# Side-chain preferences of a minibinder against a CapF C-terminal domain protein

The target is a bacterial protein containing a capsular polysaccharide assembling protein CapF C-terminal domain. Its site consists of an exposed β-strand edge, the adjoining sheet face, and nearby loops and a short helix.

Target sequence: MRGNKPMKSVVEWISPKQDERGSVWEPLSAERLQDQRNVHIVMTEPGKIRGNHFHREGVETIAVYGPALVRIREGESIADIVIPDGRVLRLIIPPGVSHAIKNTGVRPNLLVAFNTTRHDPQVPDTVRDILLRD

Starting binder, 63 residues: MTDEERDLLFDYDNATLPAFREFAHRLFRRLGLSVQVDMEGASPDELIEEAASLGRQFARRRQ

Binder Ser34, Gln36 and Asp38 pair through their backbones with the target strand from Arg37 to Met43, while the binder's second and third helices rest against neighbouring side chains. All structures and outcomes here are computed, with no experimental measurement. Each trial modifies the best design so far and is compared with it.

## The strand pairing and the third helix

Leu33→Ile, in the loop before the binder's strand, makes predicted affinity fall sharply. The leucine lies against target Gln36, Arg37 and Phe114, whereas the variant cannot be placed reliably. Branching nearer the backbone may fit poorly in this design, and leucine stays.

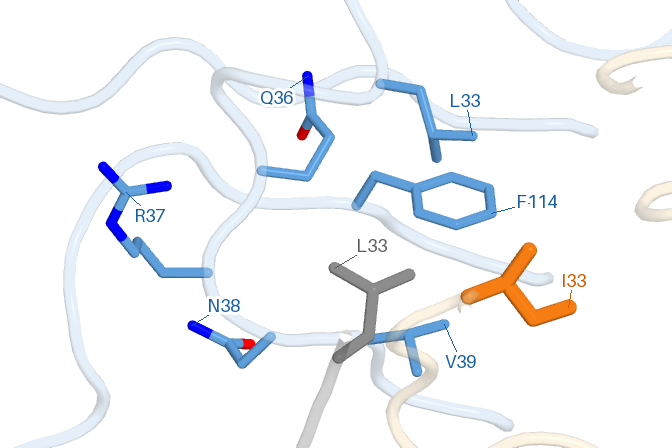
Leu33→Ile near target Gln36, Arg37 and Phe114, overlaid on the earlier pose, with the old side chain gray, the new one orange and target residues blue. Only one of the repeated predictions is pictured each time, with dashes for its possible hydrogen bonds; the description keeps to bonds found in a majority of the models.

With Ile48→Arg + Ser53→Thr + Gln57→Leu in the third helix, predicted affinity rises. Position 48 has no stable contact before or after, but Thr53, unlike the serine, reaches target Trp25 and Leu110. Position 57 exchanges target Trp25 for Pro27 and Leu33. Added nonpolar surface plausibly suits this hydrophobic patch, although the trial cannot credit any one substitution. All three are carried forward.

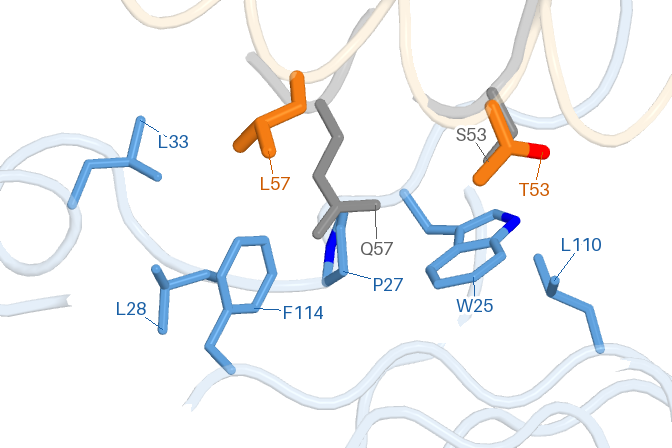
Gln57→Leu and Ser53→Thr with target Trp25, Pro27, Leu33 and Leu110.

Ala42→Ile, in the loop after the binder's strand, brings a large fall in predicted affinity. Alanine sits against target Met43, and the variant has no dependable binding mode. There may be room only for a small side chain, so alanine remains.

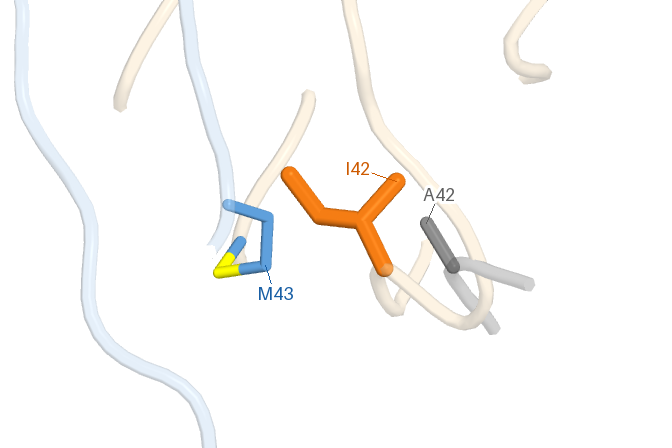
Ala42→Ile beside target Met43.

After Gln36→Thr in the binder's strand, predicted affinity falls steeply. Besides its backbone pairing, glutamine hydrogen-bonds to target Asn38 and His119 and lies against His40. Threonine is probably too short to do the same, and the variant's placement is uncertain. Glutamine is retained.

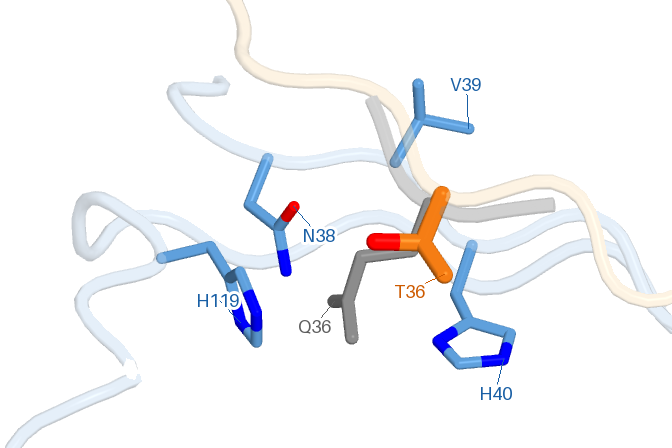
Gln36→Thr with target Asn38, His40 and His119.

Phe58→Val, in the third helix, makes predicted affinity rise and is adopted. By this stage the phenylalanine has no persistent target contact, and valine only grazes target Leu33. Elsewhere, binder Met39 gains target Val42 and Leu110, and binder Thr53 gains target Pro27, although binder Arg56 leaves target Val24. Removing the bulky ring may let the binder settle more closely.

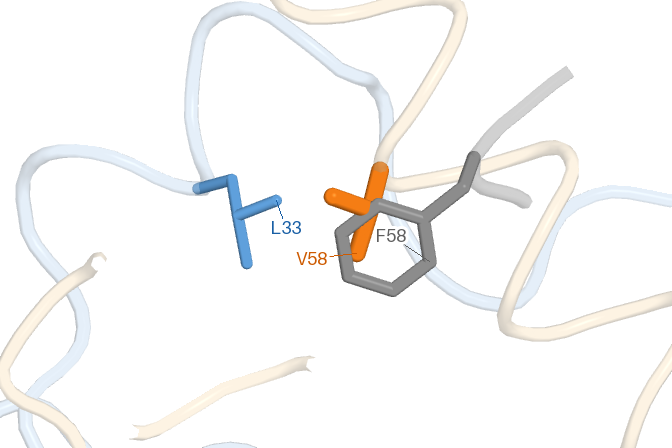
Phe58→Val near target Leu33.

For Asp38→Ile + Glu49→His + Val58→Met, spanning the strand and third helix, predicted affinity falls greatly. Ile38 keeps the backbone pairing and touches target Val42, but loses aspartate's hydrogen bond to target His40. His49 trades hydrogen bonding with target Ser23 for the target Arg21 backbone, and Met58 rests on target Leu33. Lost polar contacts may be responsible, but the effects cannot be separated. None is kept.

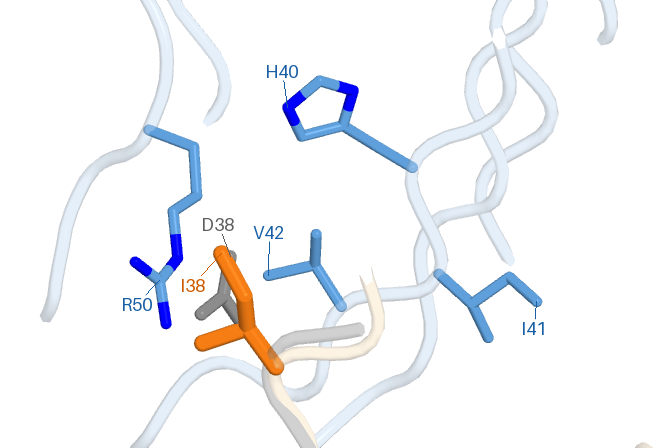
Asp38→Ile with target His40, Ile41, Val42 and Arg50.

## The helices over the hydrophobic face

Leu57→Gln restores the starting residue in the third helix, and predicted affinity falls sharply. Leucine now lies among target Leu28, Ala30, Leu33 and Phe114, a nonpolar setting that probably suits an amide less well. The variant has no reliable pose, and leucine stays.

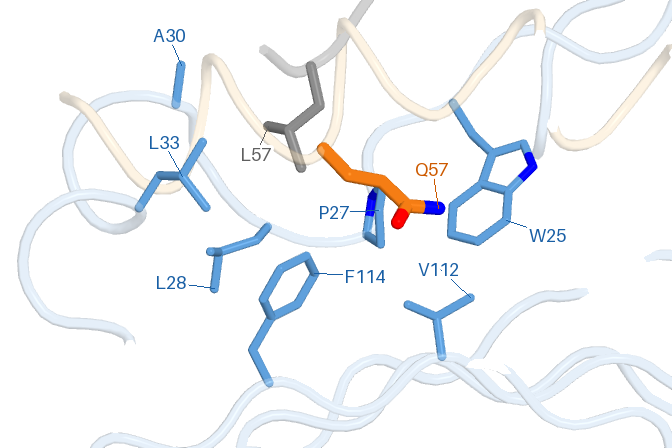
Leu57→Gln on the earlier pose, with target Leu28, Ala30, Leu33 and Phe114.

One helical turn away, Leu54→Thr causes a large fall in predicted affinity. Leucine meets target Ile41, and with threonine the complex is no longer well defined. The shorter, more polar side chain may leave a gap in the hydrophobic packing, and it is not adopted.

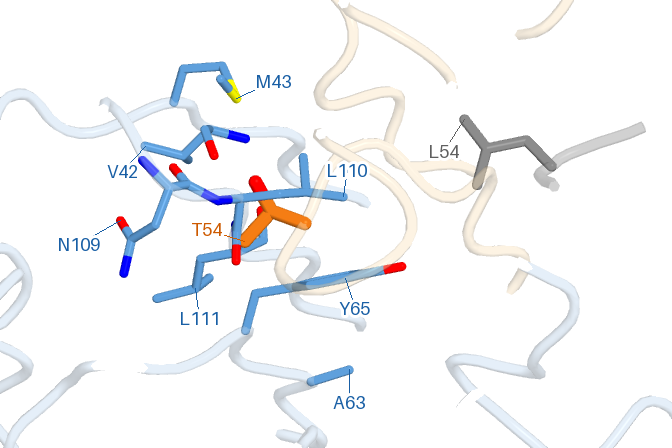
Leu54→Thr on the earlier pose, with target Val42, Met43 and Leu110.

With Arg61→Tyr, near the end of the third helix, predicted affinity rises. Arginine contacts only target Leu33, while tyrosine also covers target Ala30 and Gln34. The ring appears to offer a broader surface to the short target helix, and it is carried forward.

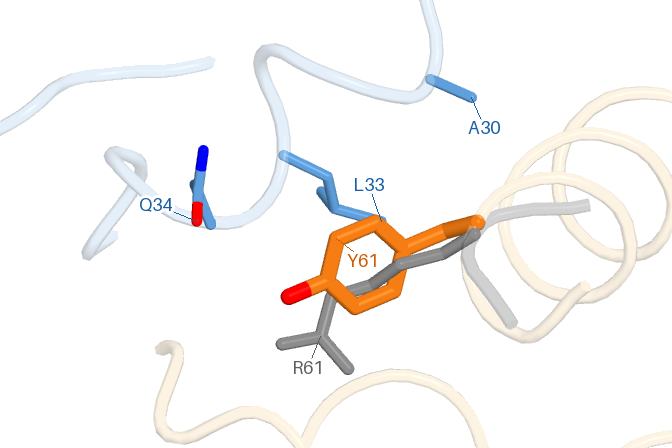
Arg61→Tyr with target Ala30, Leu33 and Gln34.

Phe28→Ile + Thr53→Val + Leu54→Met, across the second and third helices, makes predicted affinity fall steeply. Beforehand, Phe28 touches target Val39 and Phe114, Thr53 touches target Pro27, and Leu54 touches target Ile41. The variant cannot be positioned with confidence and is set aside. All the replacements are nonpolar, which suggests that shape matters too, though no single cause is isolated.

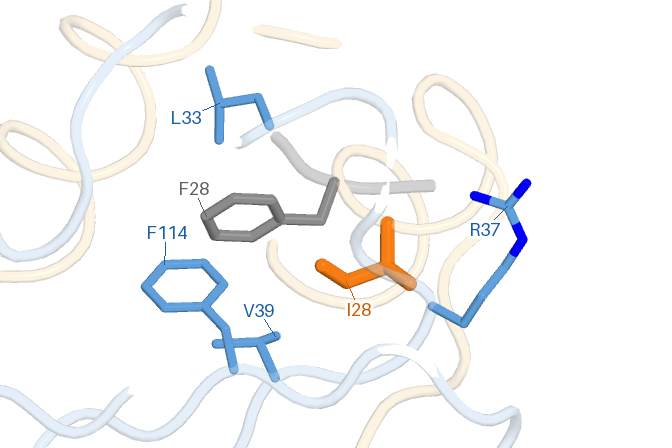
Phe28→Ile with target Val39 and Phe114.

## The loop before the binder's strand

Leu33→Ile, tried on the best design so far, leaves predicted affinity about level. Isoleucine preserves the packing along target Gln36 to Val39 but misses target Phe114, while binder Gln36 gains a hydrogen bond to target His119. The contrast with the first trial suggests that the intervening substitutions make the interface more tolerant. Leucine is retained.

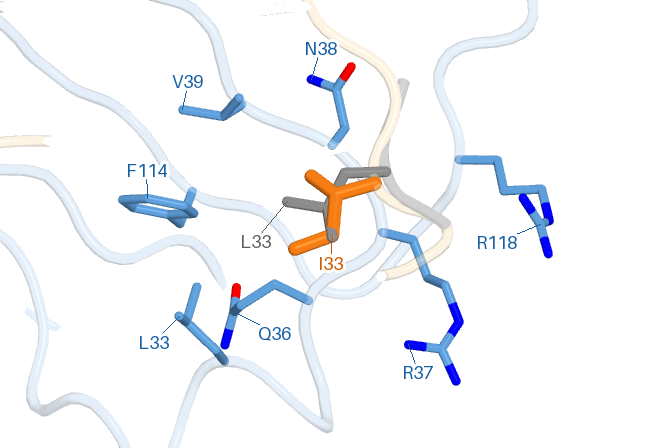
Leu33→Ile with target Gln36, Arg37, Asn38, Val39 and Phe114.

At the adjacent position, Gly32→Leu produces a sharp fall in predicted affinity. Glycine's backbone hydrogen-bonds to target Arg118, whereas leucine makes no lasting contact. The binder shifts, and its strand loses hydrogen bonds to target Asn38 and His40. Glycine, which stays, probably permits a turn that leucine cannot easily adopt.

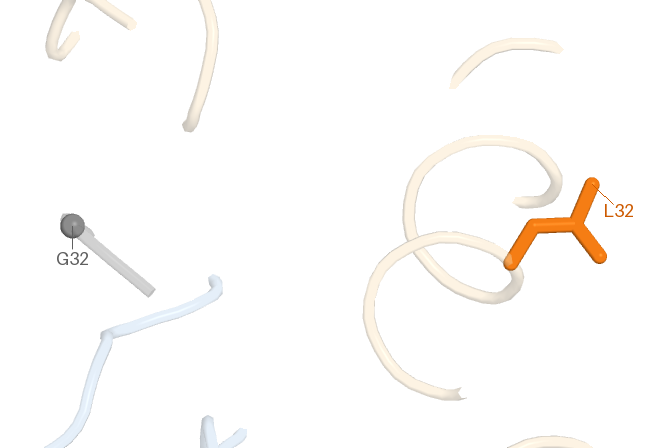
Gly32→Leu, with the earlier binder overlaid on the new pose.

## Along the third helix and the strand edge

On Tyr61→Leu in the third helix, predicted affinity falls. Leucine contacts target Pro27 and Leu28 in place of Ala30, Leu33 and Gln34, and binder Glu46 comes near the like-charged target Glu45. Hydrophobicity alone seems unable to replace the ring's coverage of the target helix, so tyrosine remains.

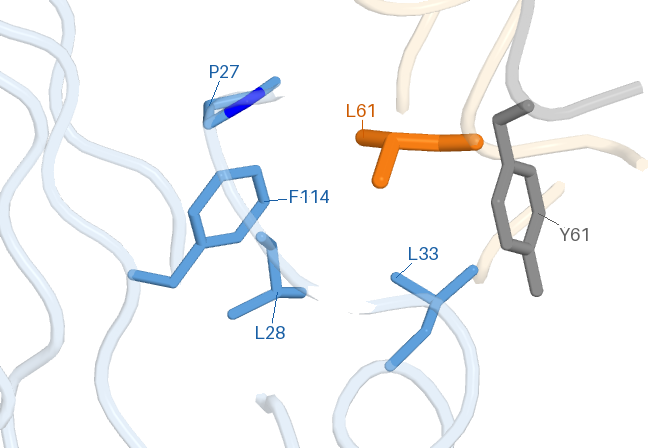
Tyr61→Leu with target Pro27, Leu28, Leu33 and Phe114.

Asp38→Thr, in the binder's strand, makes predicted affinity fall greatly. Aspartate hydrogen-bonds to target His40 and pairs with the backbone of target Ile41 and Met43, while the variant yields no trustworthy pose. Like the earlier isoleucine, threonine is uncharged and β-branched, and either property could be unfavorable here. Aspartate stays.

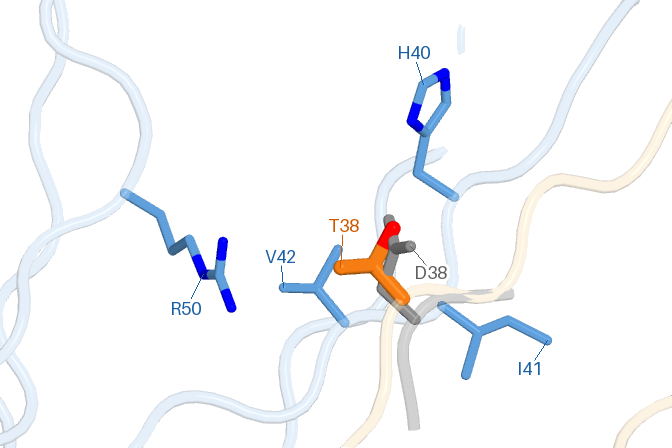
Asp38→Thr with target His40, Ile41, Val42 and Arg50.

With Glu50→Ala in the third helix, predicted affinity rises. Both residues touch target Leu110, but alanine presumably avoids the cost of holding a charge against a nonpolar surface. Binder Tyr12 and Ala52 also gain contact with target Arg21, and binder Thr53 gains a hydrogen bond to the target Trp25 backbone. Alanine is carried forward.

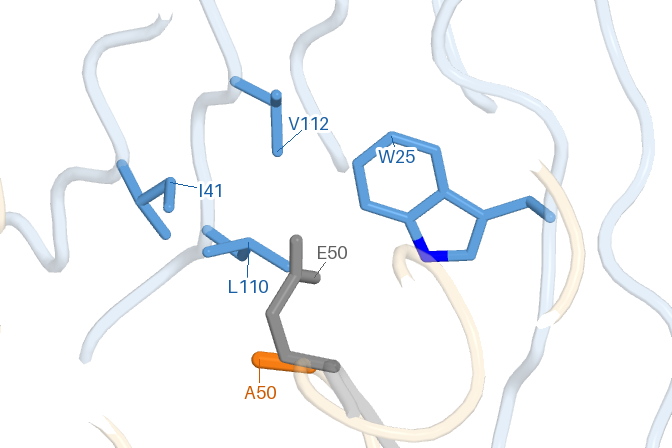
Glu50→Ala with target Trp25, Ile41, Leu110 and Val112.

Leu33→Ser + Gln36→Trp + Met39→Thr, in and around the binder's strand, leads to a steep fall in predicted affinity. Ser33 hydrogen-bonds to the target Gln36 backbone but gives up target Asn38, Val39 and Phe114. Trp36 keeps the strand pairing yet loses target Asn38 and His119, and Thr39 no longer reaches target Val42 or Leu110. The combined losses suggest that backbone pairing needs side-chain support. None is kept.

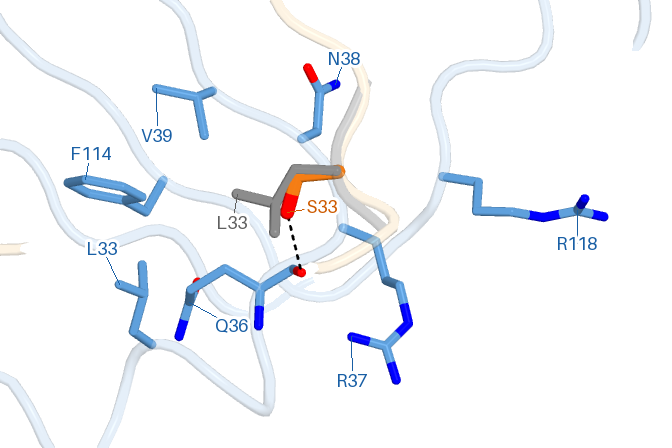
Leu33→Ser with target Gln36, Arg37, Val39 and Phe114.

## Contacts with the target's loops

After Ser34→Asp in the binder's strand, predicted affinity is essentially unchanged. The backbone pairing persists, and aspartate forms a salt bridge with target Arg118 while losing serine's side-chain hydrogen bonds to target Asn38 and the Arg37 backbone. Gain and loss may cancel, and serine stays.

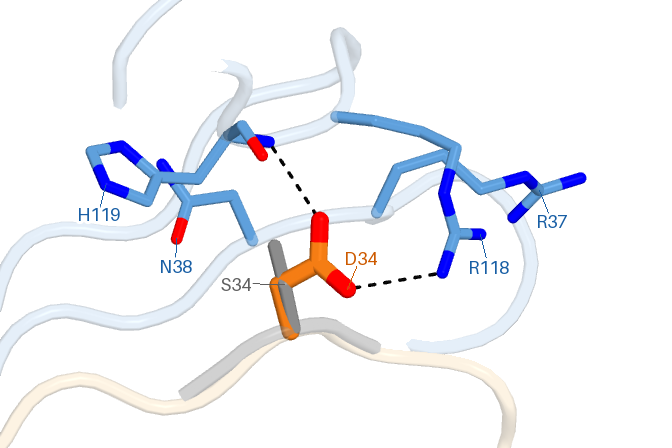
Ser34→Asp with target Arg37, Asn38, Arg118 and His119.

Arg60→Lys, in the third helix, holds predicted affinity roughly steady. Either residue forms a salt bridge with target Glu26, and lysine additionally touches target Ala30. The two positive side chains appear interchangeable, and arginine is retained.

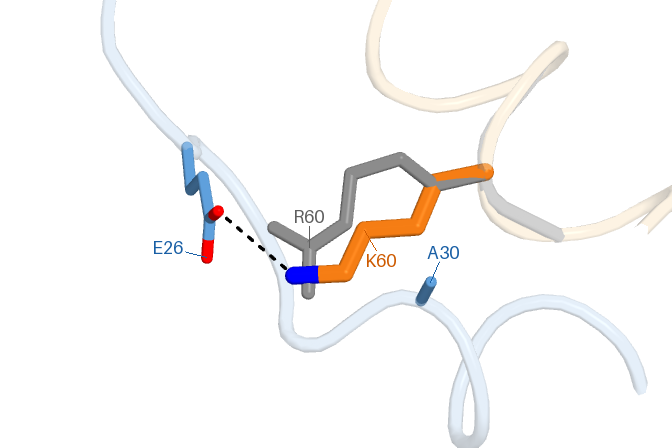
Arg60→Lys with target Glu26 and Ala30.

For Arg48→Leu + Glu49→Ala + Leu57→Gln, all in the third helix, predicted affinity falls. Position 48 loses target Arg21, and position 49 loses target Gly22 and Ser23. Gln57 stays against target Leu28 and Phe114 and hydrogen-bonds to the Leu28 backbone, but exchanges target Ala30 for Pro27. Glutamine may contribute to the fall, given its earlier effect alone, as may the lost loop contacts. The set is not adopted.

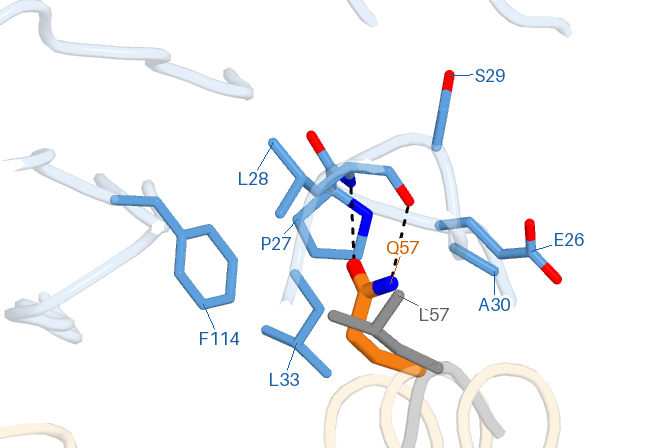
Leu57→Gln with target Pro27, Leu28, Ala30 and Phe114.

## The whole interface

The best design overall carries Ile48→Arg + Glu50→Ala + Ser53→Thr + Gln57→Leu + Phe58→Val + Arg61→Tyr. Its predicted affinity is far above that of the start, and its interface is modelled with confidence.

Final sequence: MTDEERDLLFDYDNATLPAFREFAHRLFRRLGLSVQVDMEGASPDELREAAATLGRLVARYRQ

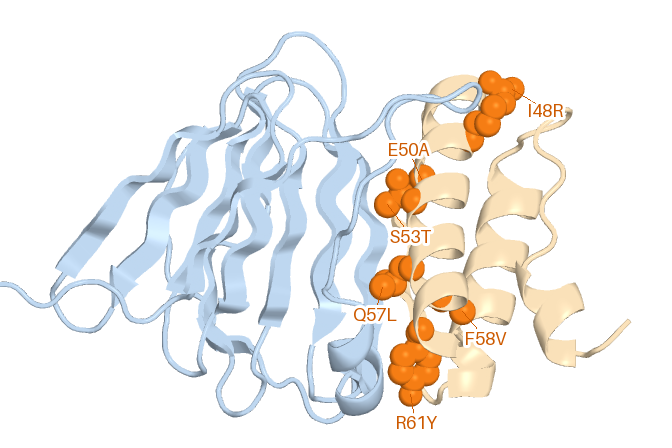
The final complex, with the target pale blue, the binder pale orange and side chains that differ from the start as orange spheres.

The predictions favor a binder strand paired with target Arg37 to Met43 and supported by polar side chains: glutamine at binder position 36, aspartate at 38, and serine or aspartate at 34. In the binder's flanking loops, they favor glycine at 32, a small residue at 42 and a hydrophobic one at 33, where leucine is more dependable than isoleucine.

Over the target's hydrophobic face, the preferred binder retains Phe28, Met39 and Leu54, and has leucine at 57, an aromatic tyrosine at 61, and compact nonpolar residues at 50 and 58. Either arginine or lysine at 60 pairs with target Glu26. Binder Arg48 and Thr53 contact target loops, but their individual value is untested.

The predictions argue against bulky residues at binder positions 32 and 42, threonine at 36, 38 or 54, glutamate at 50, glutamine at 57 and leucine at 61.